# Substitutions in a minibinder against a DUF5615 domain

The binder covers a patch of a bacterial DUF5615 domain-containing protein where helix, strand and loop meet, exposing both charged and nonpolar side chains. It is a helical minibinder of 91 residues.

Target sequence: MKLLIDECVGPSVVRWLKEQNHDVVSIYDDFAGMKDVHVLQKSVTENRILITHDKDFGELIFKKKYQHCGILFLKLLDQQPTSTMRILERIITKHSNDLRNNFVIVTEVNIRIIKPQNSFEL

Starting binder sequence: NRYLREIMELIERIRGLKEEVEELAEKPDLSEEEVNRLLNLFSKYRVVKDEFLDKIFDDDDEELLRFGEELMRFTVKVDERLEEIKRERNQ

Modelled complex:
């Protein structure tokens, strides 16, 4: 998968994803300090699923109506790298087709997939 | 109903382990043996808890999800207690 990993996720998780043969760009490694709106714009420009712990991306998408091409929001109580990897492995294995163009909220216990609104909804 | 039996068995094992972990974690001063016992019990708890969470992940049963959330809050609480114990031993 083509992935953009937000700064807050950390280098161990990025390394693990690269070892799994994903096409990974890391904000932590290459663009430290980049603002959230620019991280989002980069993910859309490069057609990458954005993986983040930062709840502020929800505001950008739902309140400010910015475009995205898929966001995986990790709302984890335990953010240790090994715990994060376990959750990501589960999502990639069972839900990889649910990520593109969706805002996906995942916790240790469940997943919630928010699809984009369009002109056909009521 | 093999799924329901497996889930109920996991819940029973988790409740037992959680009780033992909680009793040790709540003690104000732990001996080295008690810390080692706590670490061992917590390790066993985490294995069974992770198996439970994996099984319920796609289940929409509200009671199972609430229990899972309870387990995660407990897990973080014990992790914090272990970090506190580690700091006390390094003073």
């Amino acid at each position: 998968m083509k992935l953009l990993i937000d700064e807050c996720v950390g280098p161990s998780v990025v390394r693990w994803l690269k070892e799994q043969n994903h096409d990974v760009v890391s904000i932590y490694d290459d663009f430290a300090g980049m603002k959230d709106v620019h991280v989002l714009q980069k993910s859309v420009t490069e057609n990458r699923i954005l993986i983040t712990h930062d709840k502020d991306f929800g505001e950008l998408i739902f309140k400010k109506k910015y475009q995205h091409c898929g966001i995986l929001f990790l709302k984890l109580l335990d953010q240790q790298p090994t715990s994060t990897m376990r959750i990501l492995e589960r999502i990639i294995t069972k839900h990889s087709n649910d990520l593109r163009n969706n805002f996906v909220i995942v916790t240790e216990v469940n997943i919630r997939i928010i699809k984009p609104q369009n002109s056909f909804e009521l | 109903n093999r799924y329901l039996r497996e889930i109920m068995e996991l819940i029973e094992r988790i409740r037992g382990l959680k009780e033992e972990v909680e009793e040790l974690a709540e003690k104000p001063d732990l001996s080295e043996e008690e810390v080692n016992r706590l670490l061992n019990l917590f390790s066993k708890y985490r294995v069974v808890k992770d198996e439970f969470l994996d099984k319920i992940f796609d289940d929409d049963d509200e009671e199972l999800l609430r229990f899972g959330e309870e387990l995660m809050r407990f897990t973080v609480k014990v992790d914090e207690r272990l970090e506190e114990i580690k700091r006390e031993r390094n003073q």

All structures and outcomes here come from computation, and none from experiment. Each candidate makes substitutions in the best design so far, initially the starting binder, and is compared with it.

## F57L and G68N

Problem: What follows from F57L, in a binder loop, together with G68N in helix 3?

Solution: The pair is predicted to weaken binding. F57 originally nestles among target R90, I91, V106, V109, N110 and I111, while G68 only grazes target V109. The candidate has no reliable placement on the target, and neither substitution can be singled out.

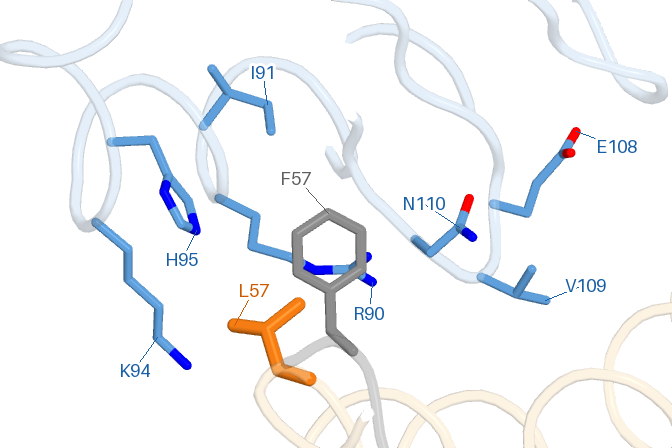
F57L, overlaid on the earlier design's pose near target R90, I91 and V109, with the old side chain gray, the new one orange and target residues blue. Only one of the repeated predictions is pictured each time, with dashes for its possible hydrogen bonds; the text follows the consensus of the predictions, so the two can differ.

## L53V and F57L

Problem: How does F57L fare with L53V in helix 2?

Solution: Predicted binding weakens, and the pose is again uncertain. L53 starts with just a slight touch on target E108 and V109. Losing the F57 ring is the shared feature of both candidates, making it a suspect, though neither isolates it.

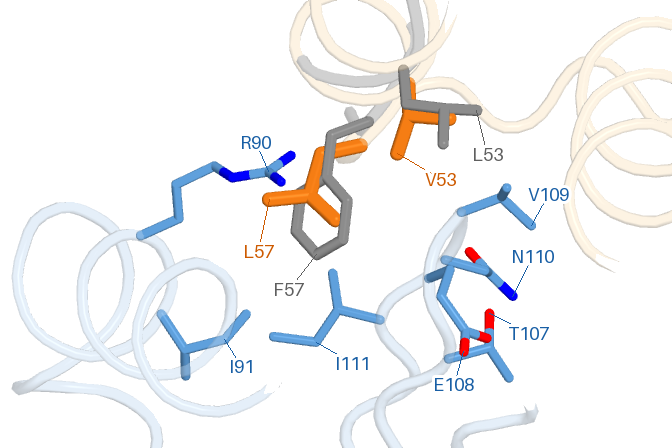
F57L and L53V near target R90, I91, E108 and V109.

## D50E and L53Y

Problem: What happens when helix 2 takes the larger side chains of D50E and L53Y?

Solution: This combination is predicted to weaken binding. D50 originally lies against target R86 in a salt bridge. Glutamate keeps the charge but extends it, and tyrosine adds bulk near target E108 and V109. Either might disturb the fit, but no dependable pose emerges to show how.

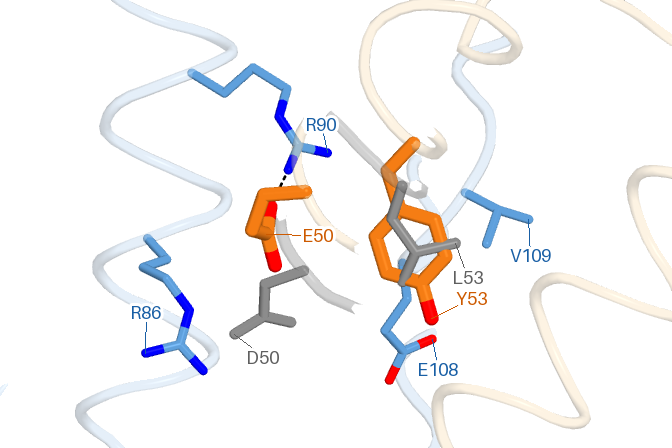
L53Y and D50E with target R86, R90, E108 and V109.

## V76F

Problem: What does V76F, in helix 3, do alone?

Solution: It is predicted to weaken binding. Valine makes a nonpolar contact with target L77. Phenylalanine is also hydrophobic, so its size or shape may be the difficulty, although its placement is too uncertain to demonstrate a clash.

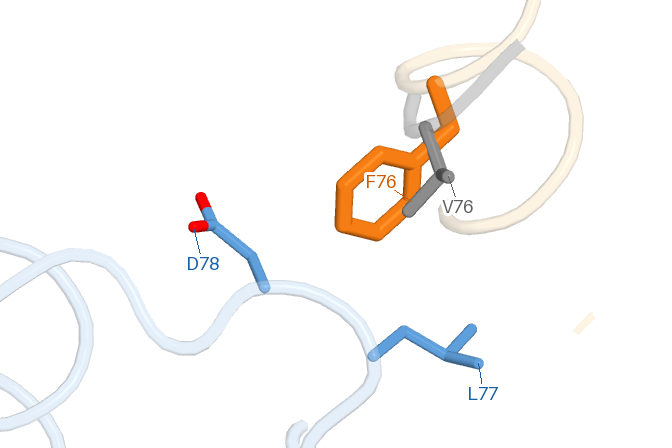
V76F beside target L77 and D78.

## E69I and M72Y

Problem: How does helix 3 respond to E69I with M72Y?

Solution: Weaker binding is predicted, without a trustworthy pose. In the starting design, E69 brushes target V109 and M72 rests on target E108. A charge disappears while a flexible chain becomes a rigid ring, and these effects cannot be separated.

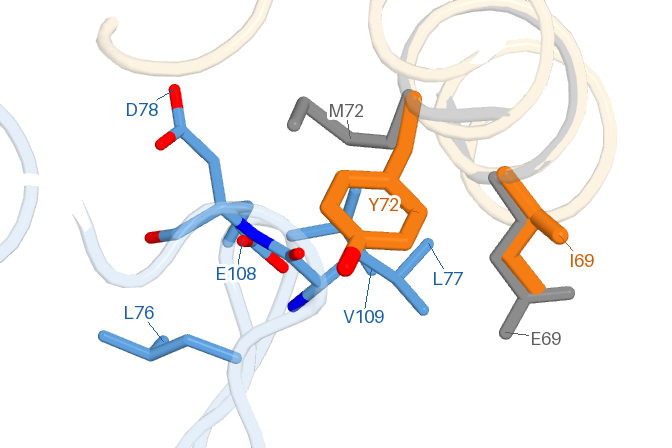
M72Y and E69I, overlaid on the earlier design's pose near target L77, E108 and V109.

## L65T and M72W

Problem: What comes of L65T and M72W, both in helix 3?

Solution: These too are predicted to weaken binding, and the binder's position is unresolved. Threonine shortens a side chain that skims target V109 and N110, while tryptophan enlarges the one against target E108. Rings may fit poorly at binder position 72, but both have come with another substitution.

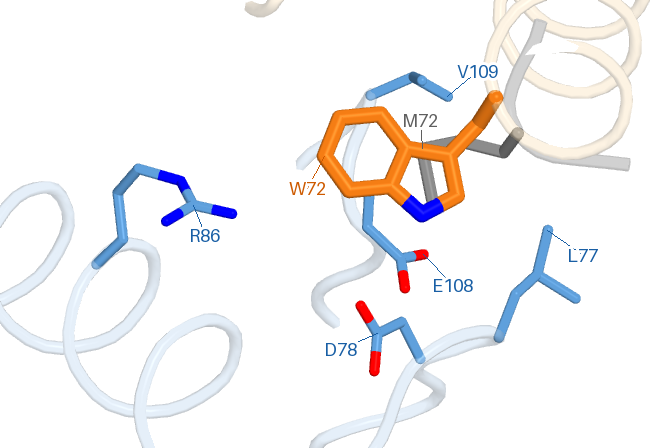
M72W near target L77, D78 and E108.

## D58A

Problem: What is the effect of D58A in the binder's loop?

Solution: It is predicted to strengthen binding greatly. The aspartate's hydrogen bond to target H95 goes, and A58 instead forms a backbone-to-backbone hydrogen bond with target V109. Binder I56 now meets target V109, and F57 gains target E108 while losing V106. A small, uncharged side chain probably lets the loop settle against the target's backbone. D58A is carried forward into the new best design so far.

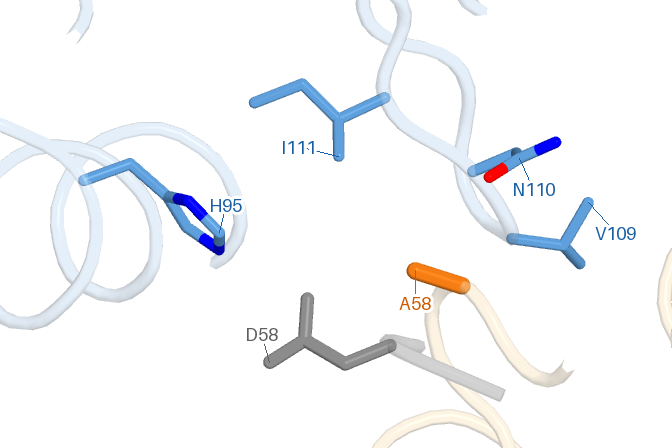
D58A with target H95, V109, N110 and I111.

## L65Y

Problem: With A58 in place, what does L65Y do in helix 3?

Solution: A large weakening of binding is predicted. L65 now sits against target V109, one nonpolar side chain on another. The tyrosine candidate has no credible pose, perhaps because its ring cannot occupy the same space.

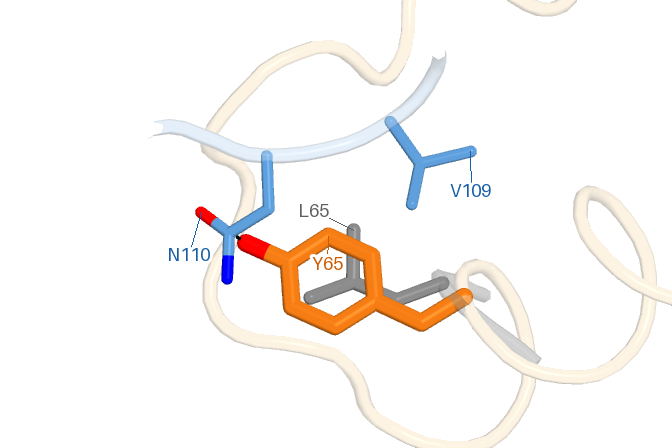
L65Y beside target V109 and N110.

## F57L

Problem: How does the loop substitution F57L fare on its own?

Solution: It is predicted to weaken binding sharply, leaving the pose in doubt. Phenylalanine spans target R90, I91, E108, V109, N110 and I111. This time the substitution is isolated, and the likely lesson is that leucine, though hydrophobic, cannot cover what the broad ring covers.

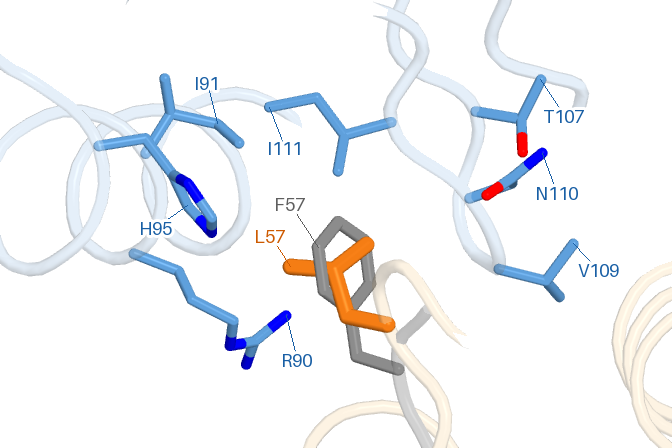
F57L among target R90, I91, V109, N110 and I111.

## D50E and L65N

Problem: What results from D50E in helix 2 with L65N in helix 3?

Solution: Predicted binding is much weaker. E50 retains the contact and salt bridge with target R86 but loses a backbone hydrogen bond to it. N65 only brushes target V109 and N110. Binder D54 loses its salt bridge to target R86, and both the I56 contact and the A58 backbone bond with target V109 vanish. The changes spread across the interface and cannot be assigned to either substitution.

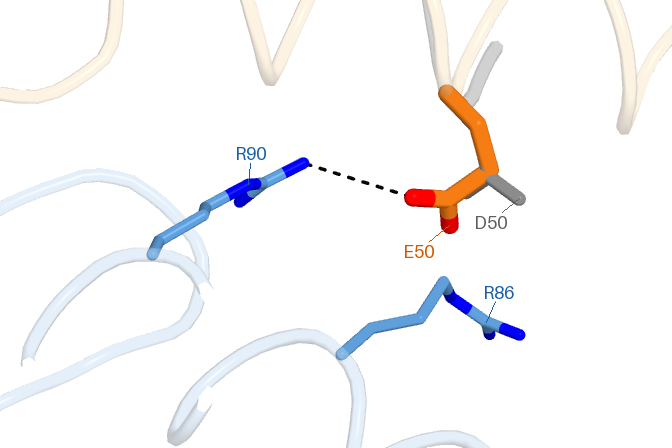
D50E with target R86 and R90.

## F57L and V76I

Problem: What happens when F57L accompanies V76I in helix 3?

Solution: The pair is predicted to weaken binding greatly, with no reliable pose. V76 lies against target D78 in the best design so far. Since F57L alone gives a large predicted loss, this says little about isoleucine there.

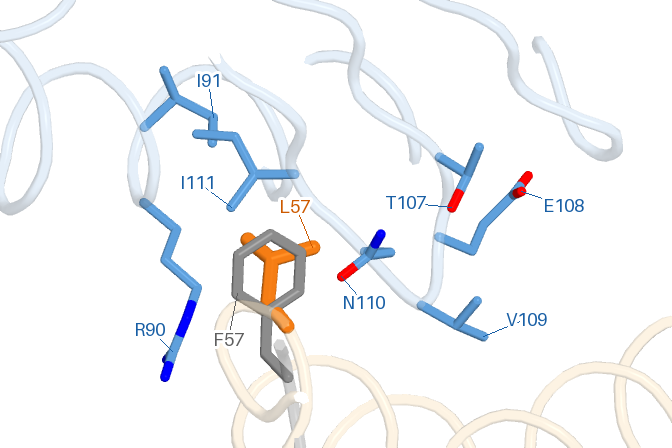
F57L near target R90, I91, E108 and V109.

## L65I

Problem: How does L65I, exchanging leucine for its isomer, affect the design?

Solution: Even this is predicted to weaken binding greatly. I65 still meets target V109, but binder I56 and E69 lose their contacts with that residue, and F57 loses target E108. Isoleucine branches closer to the backbone, which may shift its neighbours. Shape appears to matter as well as hydrophobicity.

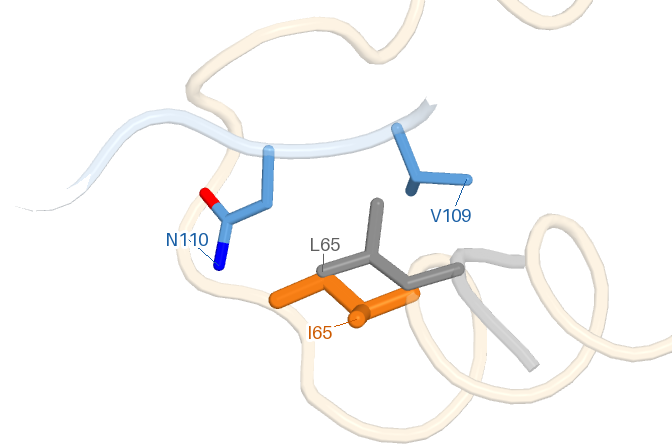
L65I beside target V109 and N110.

## A58S

Problem: What does adding a hydroxyl to the loop through A58S do?

Solution: It is predicted to weaken binding. S58 keeps the backbone bond with target V109 and adds hydrogen bonds to target N110 and the backbone of I111, so the contacts do not explain the loss. Possibly these bonds fail to repay the cost of removing water from a polar group, which would also fit alanine's advantage over aspartate.

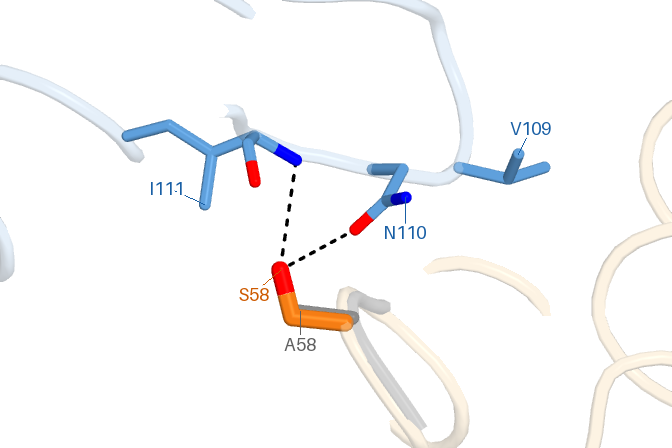
A58S with target V109, N110 and I111.

## F57W and R73F

Problem: What follows from F57W in the loop and R73F in helix 3?

Solution: Together they are predicted to weaken binding. W57 keeps phenylalanine's partners and adds a hydrogen bond to target H95. F73 leans on target L77, which arginine scarcely reached. However, binder I56 loses target V109. That loss may outweigh the gains, but which substitution causes it is unknown.

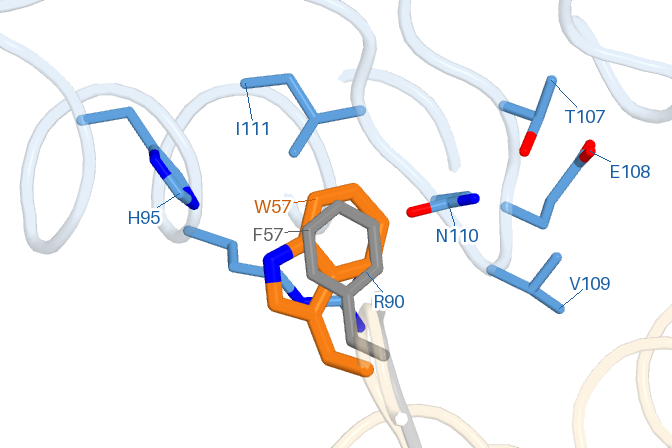
F57W among target R90, H95, E108, V109 and I111.

## E51L and L53V

Problem: How do E51L and L53V in helix 2 affect the design?

Solution: Predicted binding is essentially unchanged. E51 only grazes target R86, and L51 has no lasting target contact. V53 skims target R90, E108 and V109 as leucine does, while binder D50 loses its backbone hydrogen bond to target R86. Both substituted positions seem peripheral, and the pair is not kept.

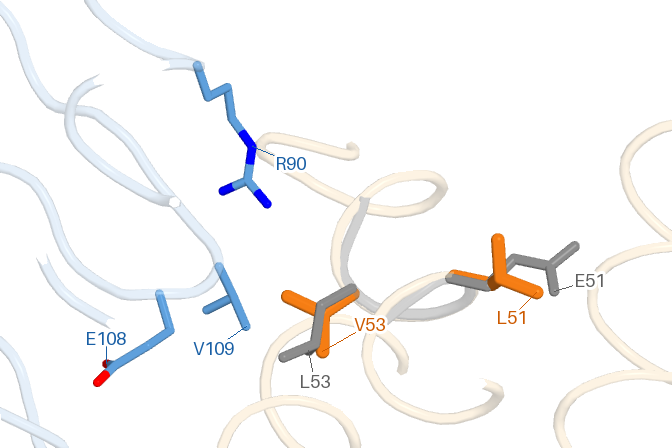
L53V and E51L near target R90, E108 and V109.

## L65E

Problem: What does L65E do by putting a charge in helix 3?

Solution: It is predicted to weaken binding substantially. E65 still contacts target V109, but binder E69 no longer does. A carboxylate is a poor partner for valine, although charge cannot explain the predicted losses with tyrosine and isoleucine. Leucine's particular fit is the more general inference.

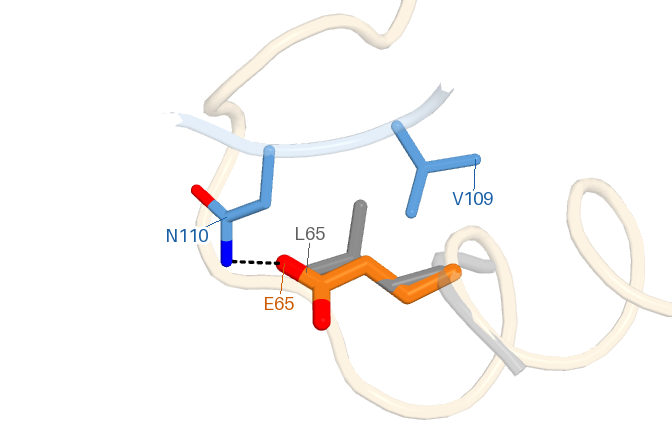
L65E beside target V109 and N110.

## M72S and D79Y

Problem: What comes of M72S and D79Y in helix 3?

Solution: The pair is predicted to strengthen binding. S72 keeps methionine's contact with target E108 and also meets L77. D79 sits close to the like charge of target D78, whereas Y79 rests against target Q80. Relieved repulsion and a closer approach by the helix are both plausible, but neither substitution is tested alone. Both are carried forward.

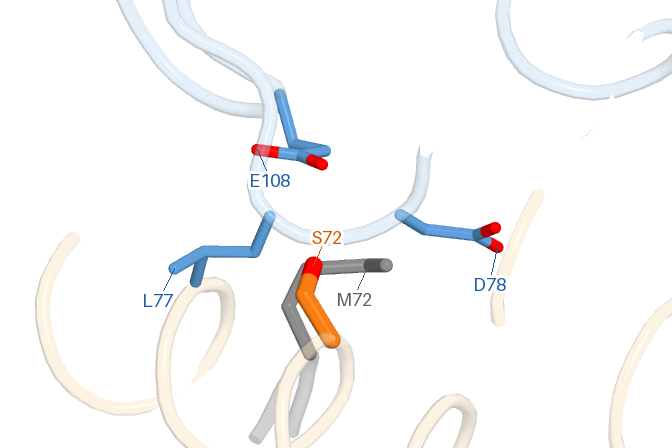
M72S with target L77, D78 and E108.

## The final design

The best design overall carries D58A, M72S and D79Y. It is predicted to bind far more strongly than the starting binder, and its modelled interface is confident.

Final binder sequence: NRYLREIMELIERIRGLKEEVEELAEKPDLSEEEVNRLLNLFSKYRVVKDEFLDKIFADDDEELLRFGEELSRFTVKVYERLEEIKRERNQ

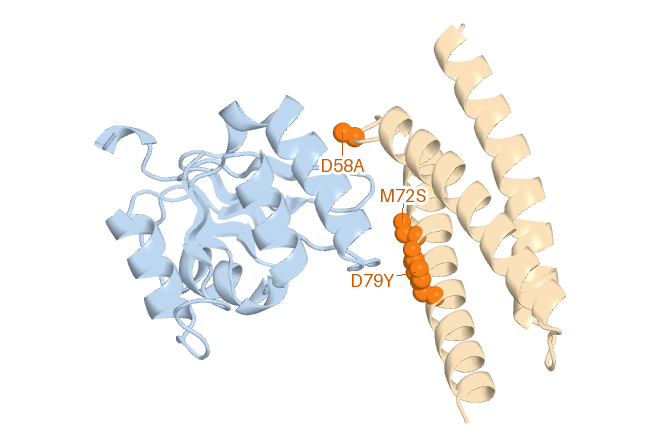
The whole final complex, with the target pale blue, the binder pale orange and side chains that differ from the start as orange spheres.

## What this target wants from a binder

The predictions favor a close fit around target V109. Binder I56, L65 and E69 gather against it, and A58 hydrogen-bonds to its backbone. Position 58 does best with small, nonpolar alanine rather than aspartate or serine. Position 65 favors leucine over its isomer, a ring or a charge. Binder F57 appears to be the anchor, spreading its ring across target R90, I91, V106 and E108 through I111. Leucine is a poor replacement, and tryptophan, tried only in a pair, shows no advantage.

The target's arginines are matched by acidic side chains, with binder D50 bridging to R86 and D54 to R86 and R90. Along helix 3, the predictions favor compact V76 by target D78, and the combination of small S72 by target L77 and E108 with uncharged Y79 by target Q80.

They argue against phenylalanine at binder position 76 and, more tentatively, against rings at 72 or a negative charge at 79. They also discourage trading away the contacts around target V109, and show that an extra hydrogen bond need not improve a design.